A tyrosine on a β-strand lies within the binding site of this target, a CENP-V/GFA domain-containing protein from Hypocreomycetidae fungi. Other hydrophobic side chains and a proline-rich loop share the site. The binder is a nanobody, numbered sequentially rather than by an antibody scheme. Every structure and binding effect here is a model's prediction, presumably plausible but never measured.

Target: MDPNNVPYECYCHCGATAFKIHHPALKSTTSKPPAPVLSCDCSICAINGYLLIYVFRDQVEFIRGWDDLKNYEFASKTRDHKFCGVCGTSVAIDYRGLLKAGDVIGVNARVIQGVDIKTLNLEVFDGKAYQAQYNRQHK

Starting nanobody: EVQLVESGGGVVQPGGSLRLSCVASRIFEGGFFMAWYRQTPGNQRDWLATIKGGGSTEYADSVKGRFTVSRDNAKNTVYLQMNSLRPEDTALYYCRDLLFGYWGQGTLVTVSS

Computed backbone of the complex, before any changes:
Amino acid sequence: MDPNNVPYECYCHCGATAFKIHHPALKSTTSKPPAPVLSCDCSICAINGYLLIYVFRDQVEFIRGWDDLKNYEFASKTRDHKFCGVCGTSVAIDYRGLLKAGDVIGVNARVIQGVDIKTLNLEVFDGKAYQAQYNRQHK
Amino acid sequence: EVQLVESGGGVVQPGGSLRLSCVASRIFEGGFFMAWYRQTPGNQRDWLATIKGGGSTEYADSVKGRFTVSRDNAKNTVYLQMNSLRPEDTALYYCRDLLFGYWGQGTLVTVSS
């Protein structure tokens, strides 16, 4: 775990799911630049409004409700798009340990407390091209 | 566990050049957002340059035109080419993965006669 990461509290709208993460600072401080937040343009991310940051699973403190989240899978079914079954919040993408970078969770920055979405360092990720290539490789 | 290892530091005369390397152990595409920083004793780490996932770059005004950041995706390596070095460039140089927040251990650059 990088000791310079900042703690963030996360919860869905109804609060049934809550967890804490450590991640580089998402807003401007004395450390430039702030960590990027990826705005993926693939269909599921665009429809669900995902703004993605990434943490390793061992950097997450699960407080409640994670195992109760509902999973949506499509195409290759290699990742779980987790949403709250009570309030519908799109919470995270669990890559199920299948990314080459390791056991990564993509957290929707919209569930992070104390963060103004309008001030995030947004970077567009070409998720359409990635998803199209992935689908061709897996039918 | 992403590990970043910087290398290429050393002693160089004013006006000289040096190329630093940062090898990432697990970044499949070379760590989408990598940055270089430097630090002198008693001071905060100063941002120098960033290379983004698409290859675009940004530079601090203090090094613009003298330093160039680049990446070799096949080697999971990011470089900092430092030209026209000055004594005030003497520092410990770090690379950082901006997506996960990992730092390397640093490589020392000394610019002196």

Initially, the binder's Phe100 rests on target Tyr54, Phe56 and Val104, its Trp47 meets target Lys32 and Pro33, and its Lys52 forms a salt bridge with target Glu123.

## Round 1: R96S

R96S, in CDR3, reduces predicted binding. The arginine only grazes target Pro24 and Ser31, and serine makes no lasting contact. Such light contacts hardly explain the loss, though the arginine's reach or charge may matter. The starting design remains the current lead.

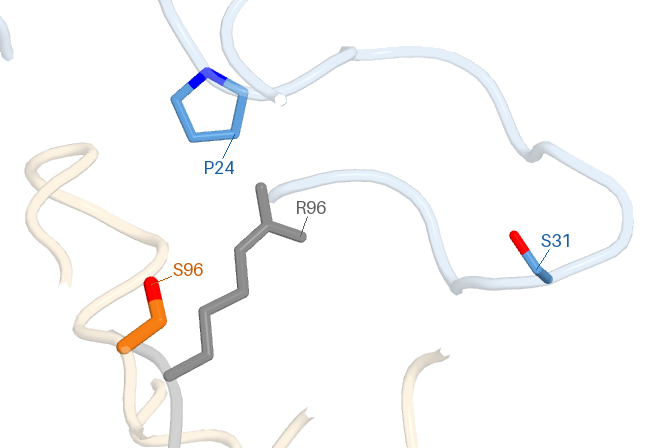
R96S near target Pro24 and Ser31, with the old side chain gray, the new one orange and target residues blue. Each close-up shows one of several predicted models, with close polar atoms joined by dashes; a bond that most other predictions lack is treated as absent in the text.

## Round 2: F28H

With F28H, in CDR1, predicted binding is unchanged. Histidine lies against target Lys100, whereas phenylalanine had no stable partner. An added contact need not bring a gain, and the edit is set aside.

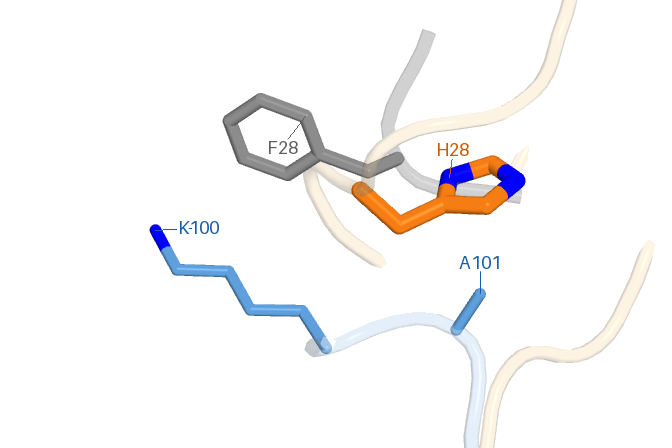
F28H beside target Lys100 and Ala101.

## Round 3: R96I+G101D

R96I+G101D causes a large predicted loss and is dropped. Both CDR3 positions had touched the target lightly, with Gly101 near its Asp2, Asn5 and Pro24. The variant cannot be placed reliably on the target, so its contacts offer no explanation.

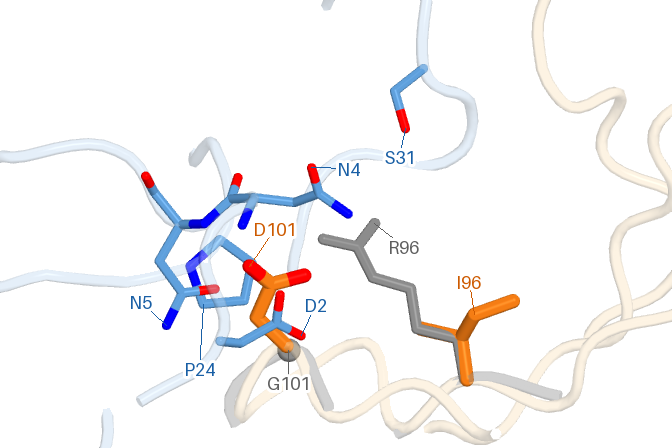
R96I+G101D laid onto the earlier pose, near target Asp2, Asn5, Pro24 and Ser31.

## Round 4: G30F+L98E

G30F+L98E improves predicted binding and becomes the current lead. In CDR1, a glycine without steady contacts gives way to a ring nestled among target Tyr54, Tyr95, Leu99, Phe125 and Tyr130. In CDR3, Glu98 merely brushes target Pro36, against which leucine had packed. Filling the hydrophobic pocket is the likelier benefit, although the edits are not separated.

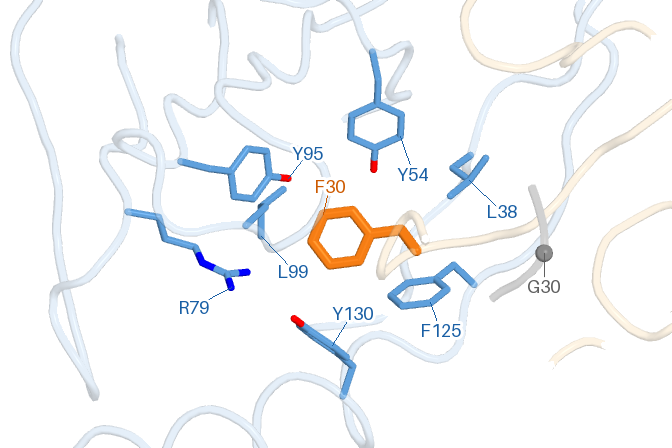
G30F among target Tyr54, Tyr95, Leu99, Phe125 and Tyr130, with the old binder laid onto the new pose.

## Round 5: L99Y

L99Y, in CDR3, brings a predicted gain and is carried forward. Tyrosine keeps the leucine's backbone hydrogen bond to target His23 and its contact with Pro36, while also reaching Tyr54. The binder's Phe30 now meets target Leu38 too. The broader ring probably extends the hydrophobic contact surface.

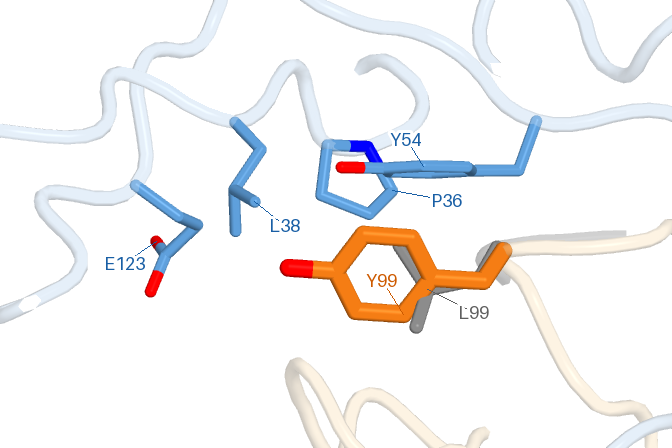
L99Y with target Pro36, Leu38 and Tyr54.

## Round 6: F33V+G54S

Predicted binding holds steady with F33V+G54S, and neither edit is kept. In CDR1, valine retains the contact with target Pro36 but gives up Glu123, suggesting that the full ring is dispensable. Binder position 54, in CDR2, has no persistent contact as glycine or serine.

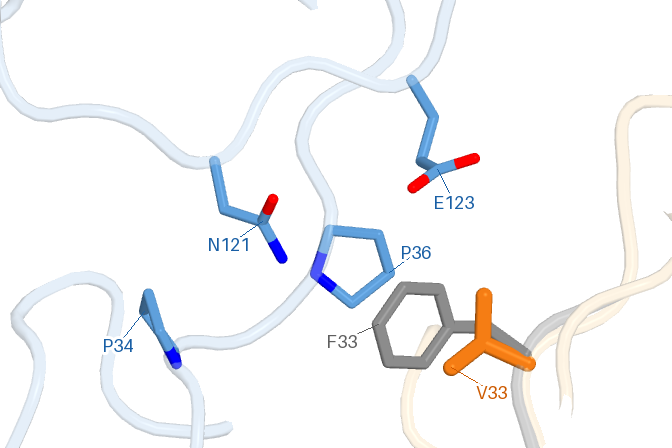
F33V near target Pro36 and Glu123.

## Round 7: F30N+G101Q

F30N+G101Q sharply reduces predicted binding and is discarded. Asparagine hydrogen-bonds to target Tyr54 but abandons the rest of the pocket that phenylalanine filled. Gln101 presses on target Pro24, which glycine only skimmed. Lost hydrophobic burial, crowding in CDR3 or both could be responsible.

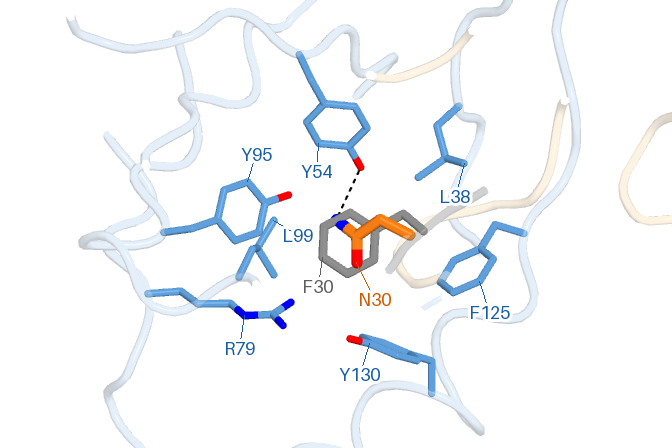
F30N in the pocket around target Leu38, Tyr54, Tyr95 and Phe125.

## Round 8: F30W

A large predicted loss follows F30W, so phenylalanine stays. Tryptophan still touches target Leu38, Tyr54, Tyr95 and Tyr130, and adds a hydrogen bond to Tyr54, but misses Leu99 and Phe125. The binder's Arg96 also loses target Asn4 and Pro24. The double ring may be too bulky to seat properly.

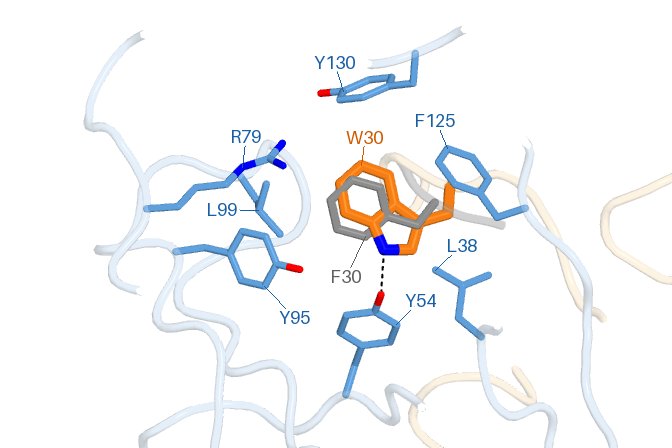
F30W among target Leu38, Tyr54, Tyr95, Leu99, Phe125 and Tyr130.

## Round 9: F33Q+G101F

Predicted binding falls steeply with F33Q+G101F, which is not retained. Gln33 keeps target Pro36 but not Glu123, and the binder's Lys52 loses its salt bridge to that glutamate. Phe101 packs against target Asn5, His23 and Pro24, where glycine made only slight contact. The ring may be wedging the partners out of alignment, though either edit could contribute.

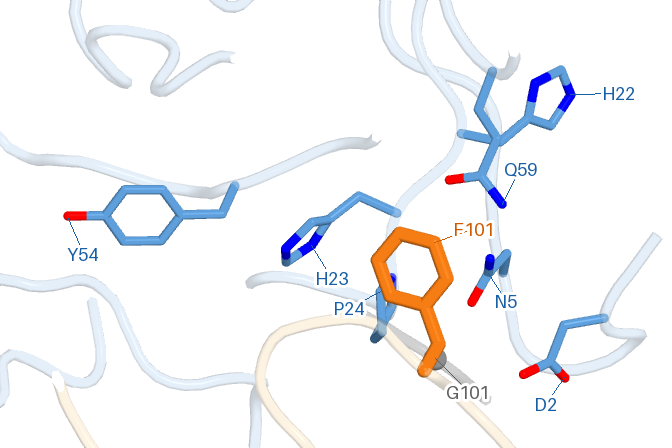
G101F against target Asn5, His23 and Pro24.

## Round 10: F30P

F30P greatly reduces predicted binding and is rejected. Proline scarcely reaches the pocket, and the neighbouring binder residue Glu29 loses its hydrogen bonds to the backbone of target Lys100 and Ala101. The small, rigid ring probably both leaves a cavity and distorts CDR1.

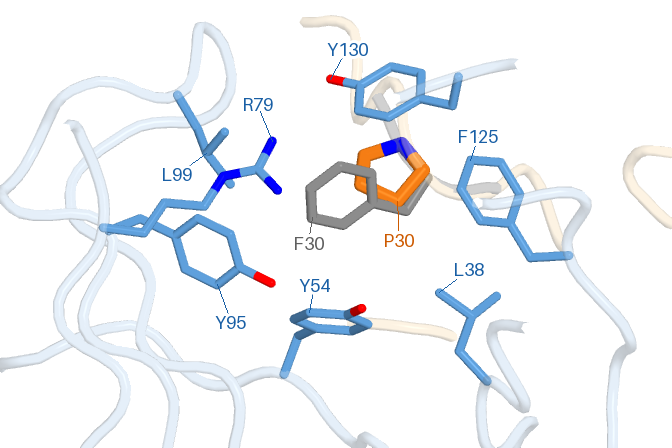
F30P facing target Leu38, Tyr54 and Phe125.

## Round 11: F33V+Y99S

F33V+Y99S gives a predicted loss, leaving the current lead in place. Ser99 preserves the backbone bond to target His23 but no longer covers Pro36 and Tyr54. Val33 again loses target Glu123, as does the Lys52 salt bridge. Since F33V was tolerated in round 6, removing the tyrosine ring is the more probable cause.

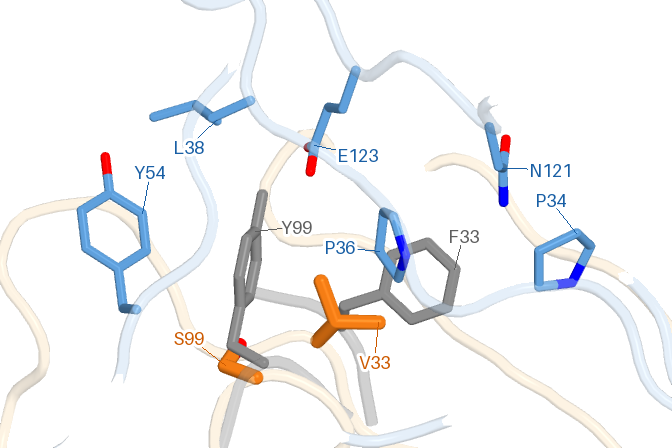
F33V+Y99S near target Pro36, Tyr54 and Glu123.

## Round 12: F30I+F33E

With F30I+F33E, predicted binding is much reduced, and the pair is dropped. Of the pocket residues, isoleucine contacts only target Tyr54, perhaps because its branched shape lacks reach. Glu33 still meets target Pro36 but places a negative charge near Glu123, and the Lys52 salt bridge disappears. Poor filling and repulsion may both contribute.

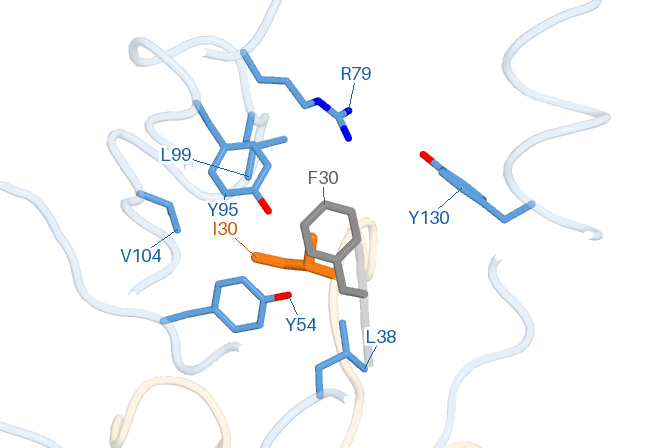
F30I with target Leu38, Tyr54, Tyr95 and Tyr130.

## Round 13: F30M+Y102D

F30M+Y102D leaves predicted binding essentially unchanged and is not adopted. Methionine reaches the same pocket residues as phenylalanine, suggesting that a flexible hydrophobic chain can stand in for the ring. In CDR3, Asp102 gives up the tyrosine's contact with target Phe56, which the binder's Arg26 now touches.

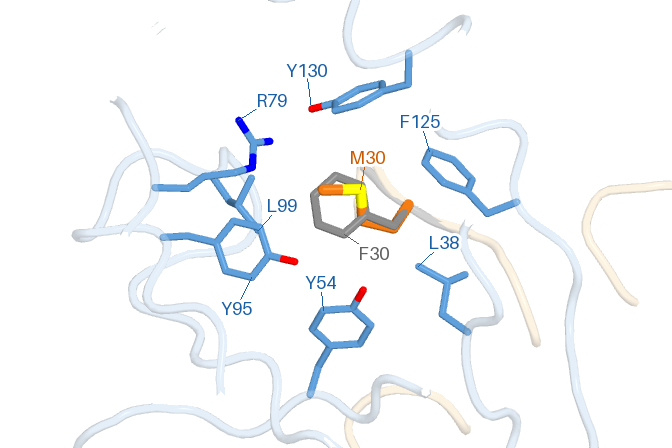
F30M among target Leu38, Tyr54, Tyr95, Leu99, Phe125 and Tyr130.

## Round 14: Y99T+G101Q

Y99T+G101Q produces a large predicted loss and goes no further. Threonine keeps target Tyr54 but loses Pro36 and the backbone bond to His23. Gln101 again bears on target Pro24. As in round 7, the binder's Arg26, Phe28 and Tyr37 lose contacts, hinting that the shared glutamine shifts the whole pose.

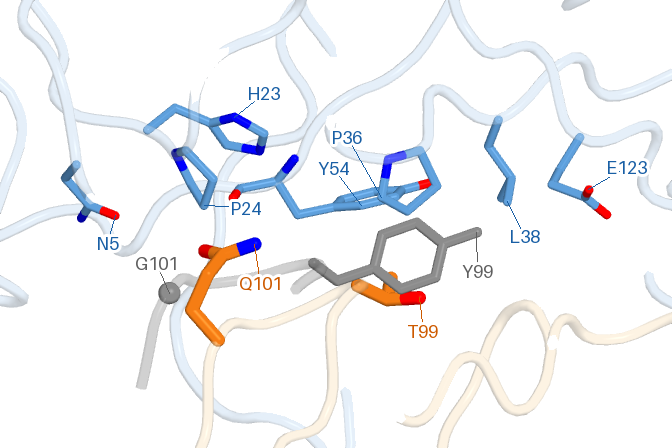
Y99T+G101Q near target His23, Pro24, Pro36 and Tyr54.

## Round 15: R26K+G101L

Predicted binding is strongly reduced by R26K+G101L, and both edits are discarded. In CDR1, lysine trades the arginine's packing on target Ala101 for a hydrogen bond to the Lys100 backbone. Leu101 meets target Pro24, while the binder's Arg96 loses Pro24 and Asn4. Acidic, polar, aromatic and aliphatic replacements for Gly101 have all accompanied large predicted losses. Each came with another edit, but the pattern suggests a need for glycine's size or flexibility.

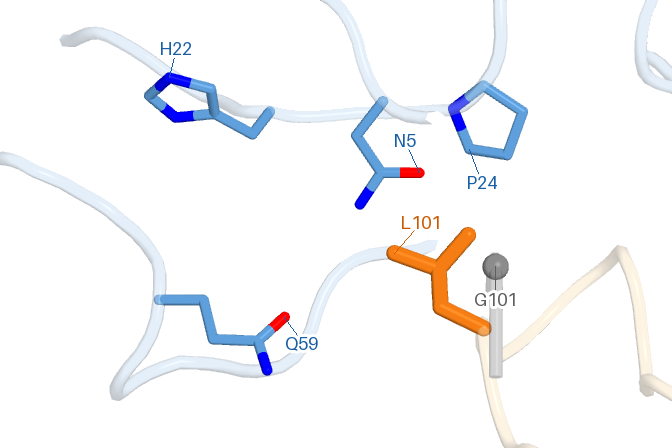
G101L beside target Asn5 and Pro24.

## Round 16: Y102H

Y102H makes no appreciable difference to predicted binding, and the current lead stands. Histidine rests on target Phe56 just as tyrosine does. Together with round 13, this suggests a permissive position.

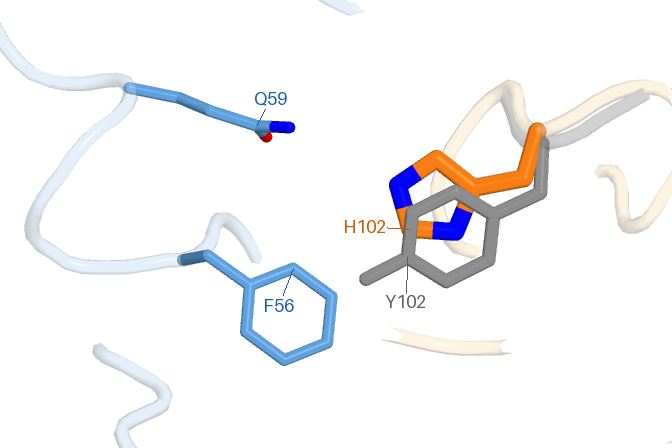
Y102H near target Phe56 and Gln59.

## Round 17: F28Q+Y99K

F28Q+Y99K leads to a large predicted loss and is set aside. In the current lead, both rings lie against target Tyr54. Gln28 finds no steady partner, and Lys99 only skims the surface, losing the Pro36 contact and the backbone bond to His23. Polar replacements presumably suit this hydrophobic patch poorly, though their separate costs are unknown.

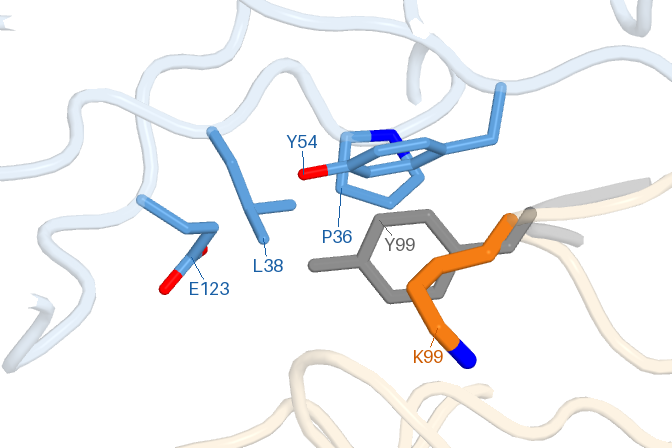
Y99K near target Pro36, Leu38 and Tyr54.

## Round 18: E58F+Y102S

E58F+Y102S improves predicted binding and becomes the current lead. In CDR2, phenylalanine replaces glutamate against target Pro33, which the binder's Phe33 and Thr50 now also contact. Ser102 largely releases target Phe56, and Tyr99 loses its backbone bond to His23. Aromatic rings pack well on proline, making Phe58 a plausible source of the gain, but neither edit is tested alone.

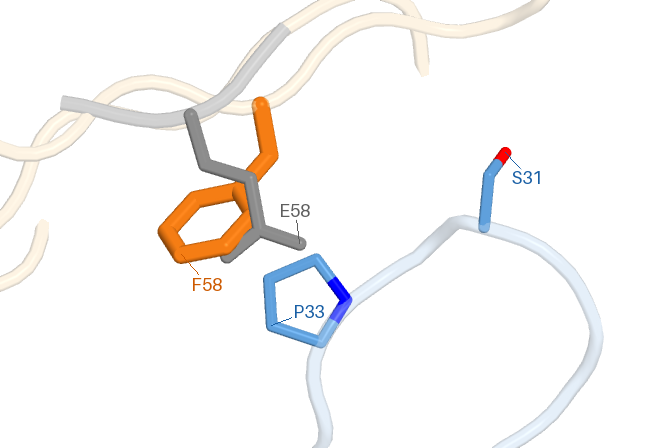
E58F beside target Ser31 and Pro33.

## What the target wants

The best design carries G30F+E58F+L98E+L99Y+Y102S. Its interface is modelled confidently, and its predicted binding is greatly improved over the start.

Final nanobody: EVQLVESGGGVVQPGGSLRLSCVASRIFEFGFFMAWYRQTPGNQRDWLATIKGGGSTFYADSVKGRFTVSRDNAKNTVYLQMNSLRPEDTALYYCRDEYFGSWGQGTLVTVSS

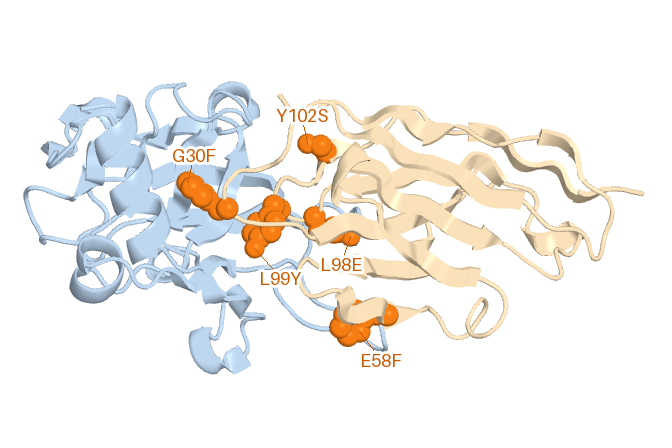
The final complex, with the target pale blue, the binder pale orange and side chains differing from the start as orange spheres.

The predictions favor hydrophobic packing around target Tyr54. Binder position 30 should fill the adjoining pocket with phenylalanine, or possibly methionine. Tyrosine at binder position 99 spans target Pro36 and Tyr54, supported by the binder's Phe28 and the unvaried Phe100. A second cluster, comprising the binder's Phe33, Trp47, Thr50 and Phe58, gathers around target Pro33.

The predictions also favor keeping the binder's Arg96, Gly101 and the Lys52 salt bridge to target Glu123, while position 102 appears tolerant. They disfavor tryptophan, proline and probably asparagine or isoleucine at binder position 30. Evidence from paired edits further argues against small or charged residues at 99, an acid at 33 and any side chain at 101.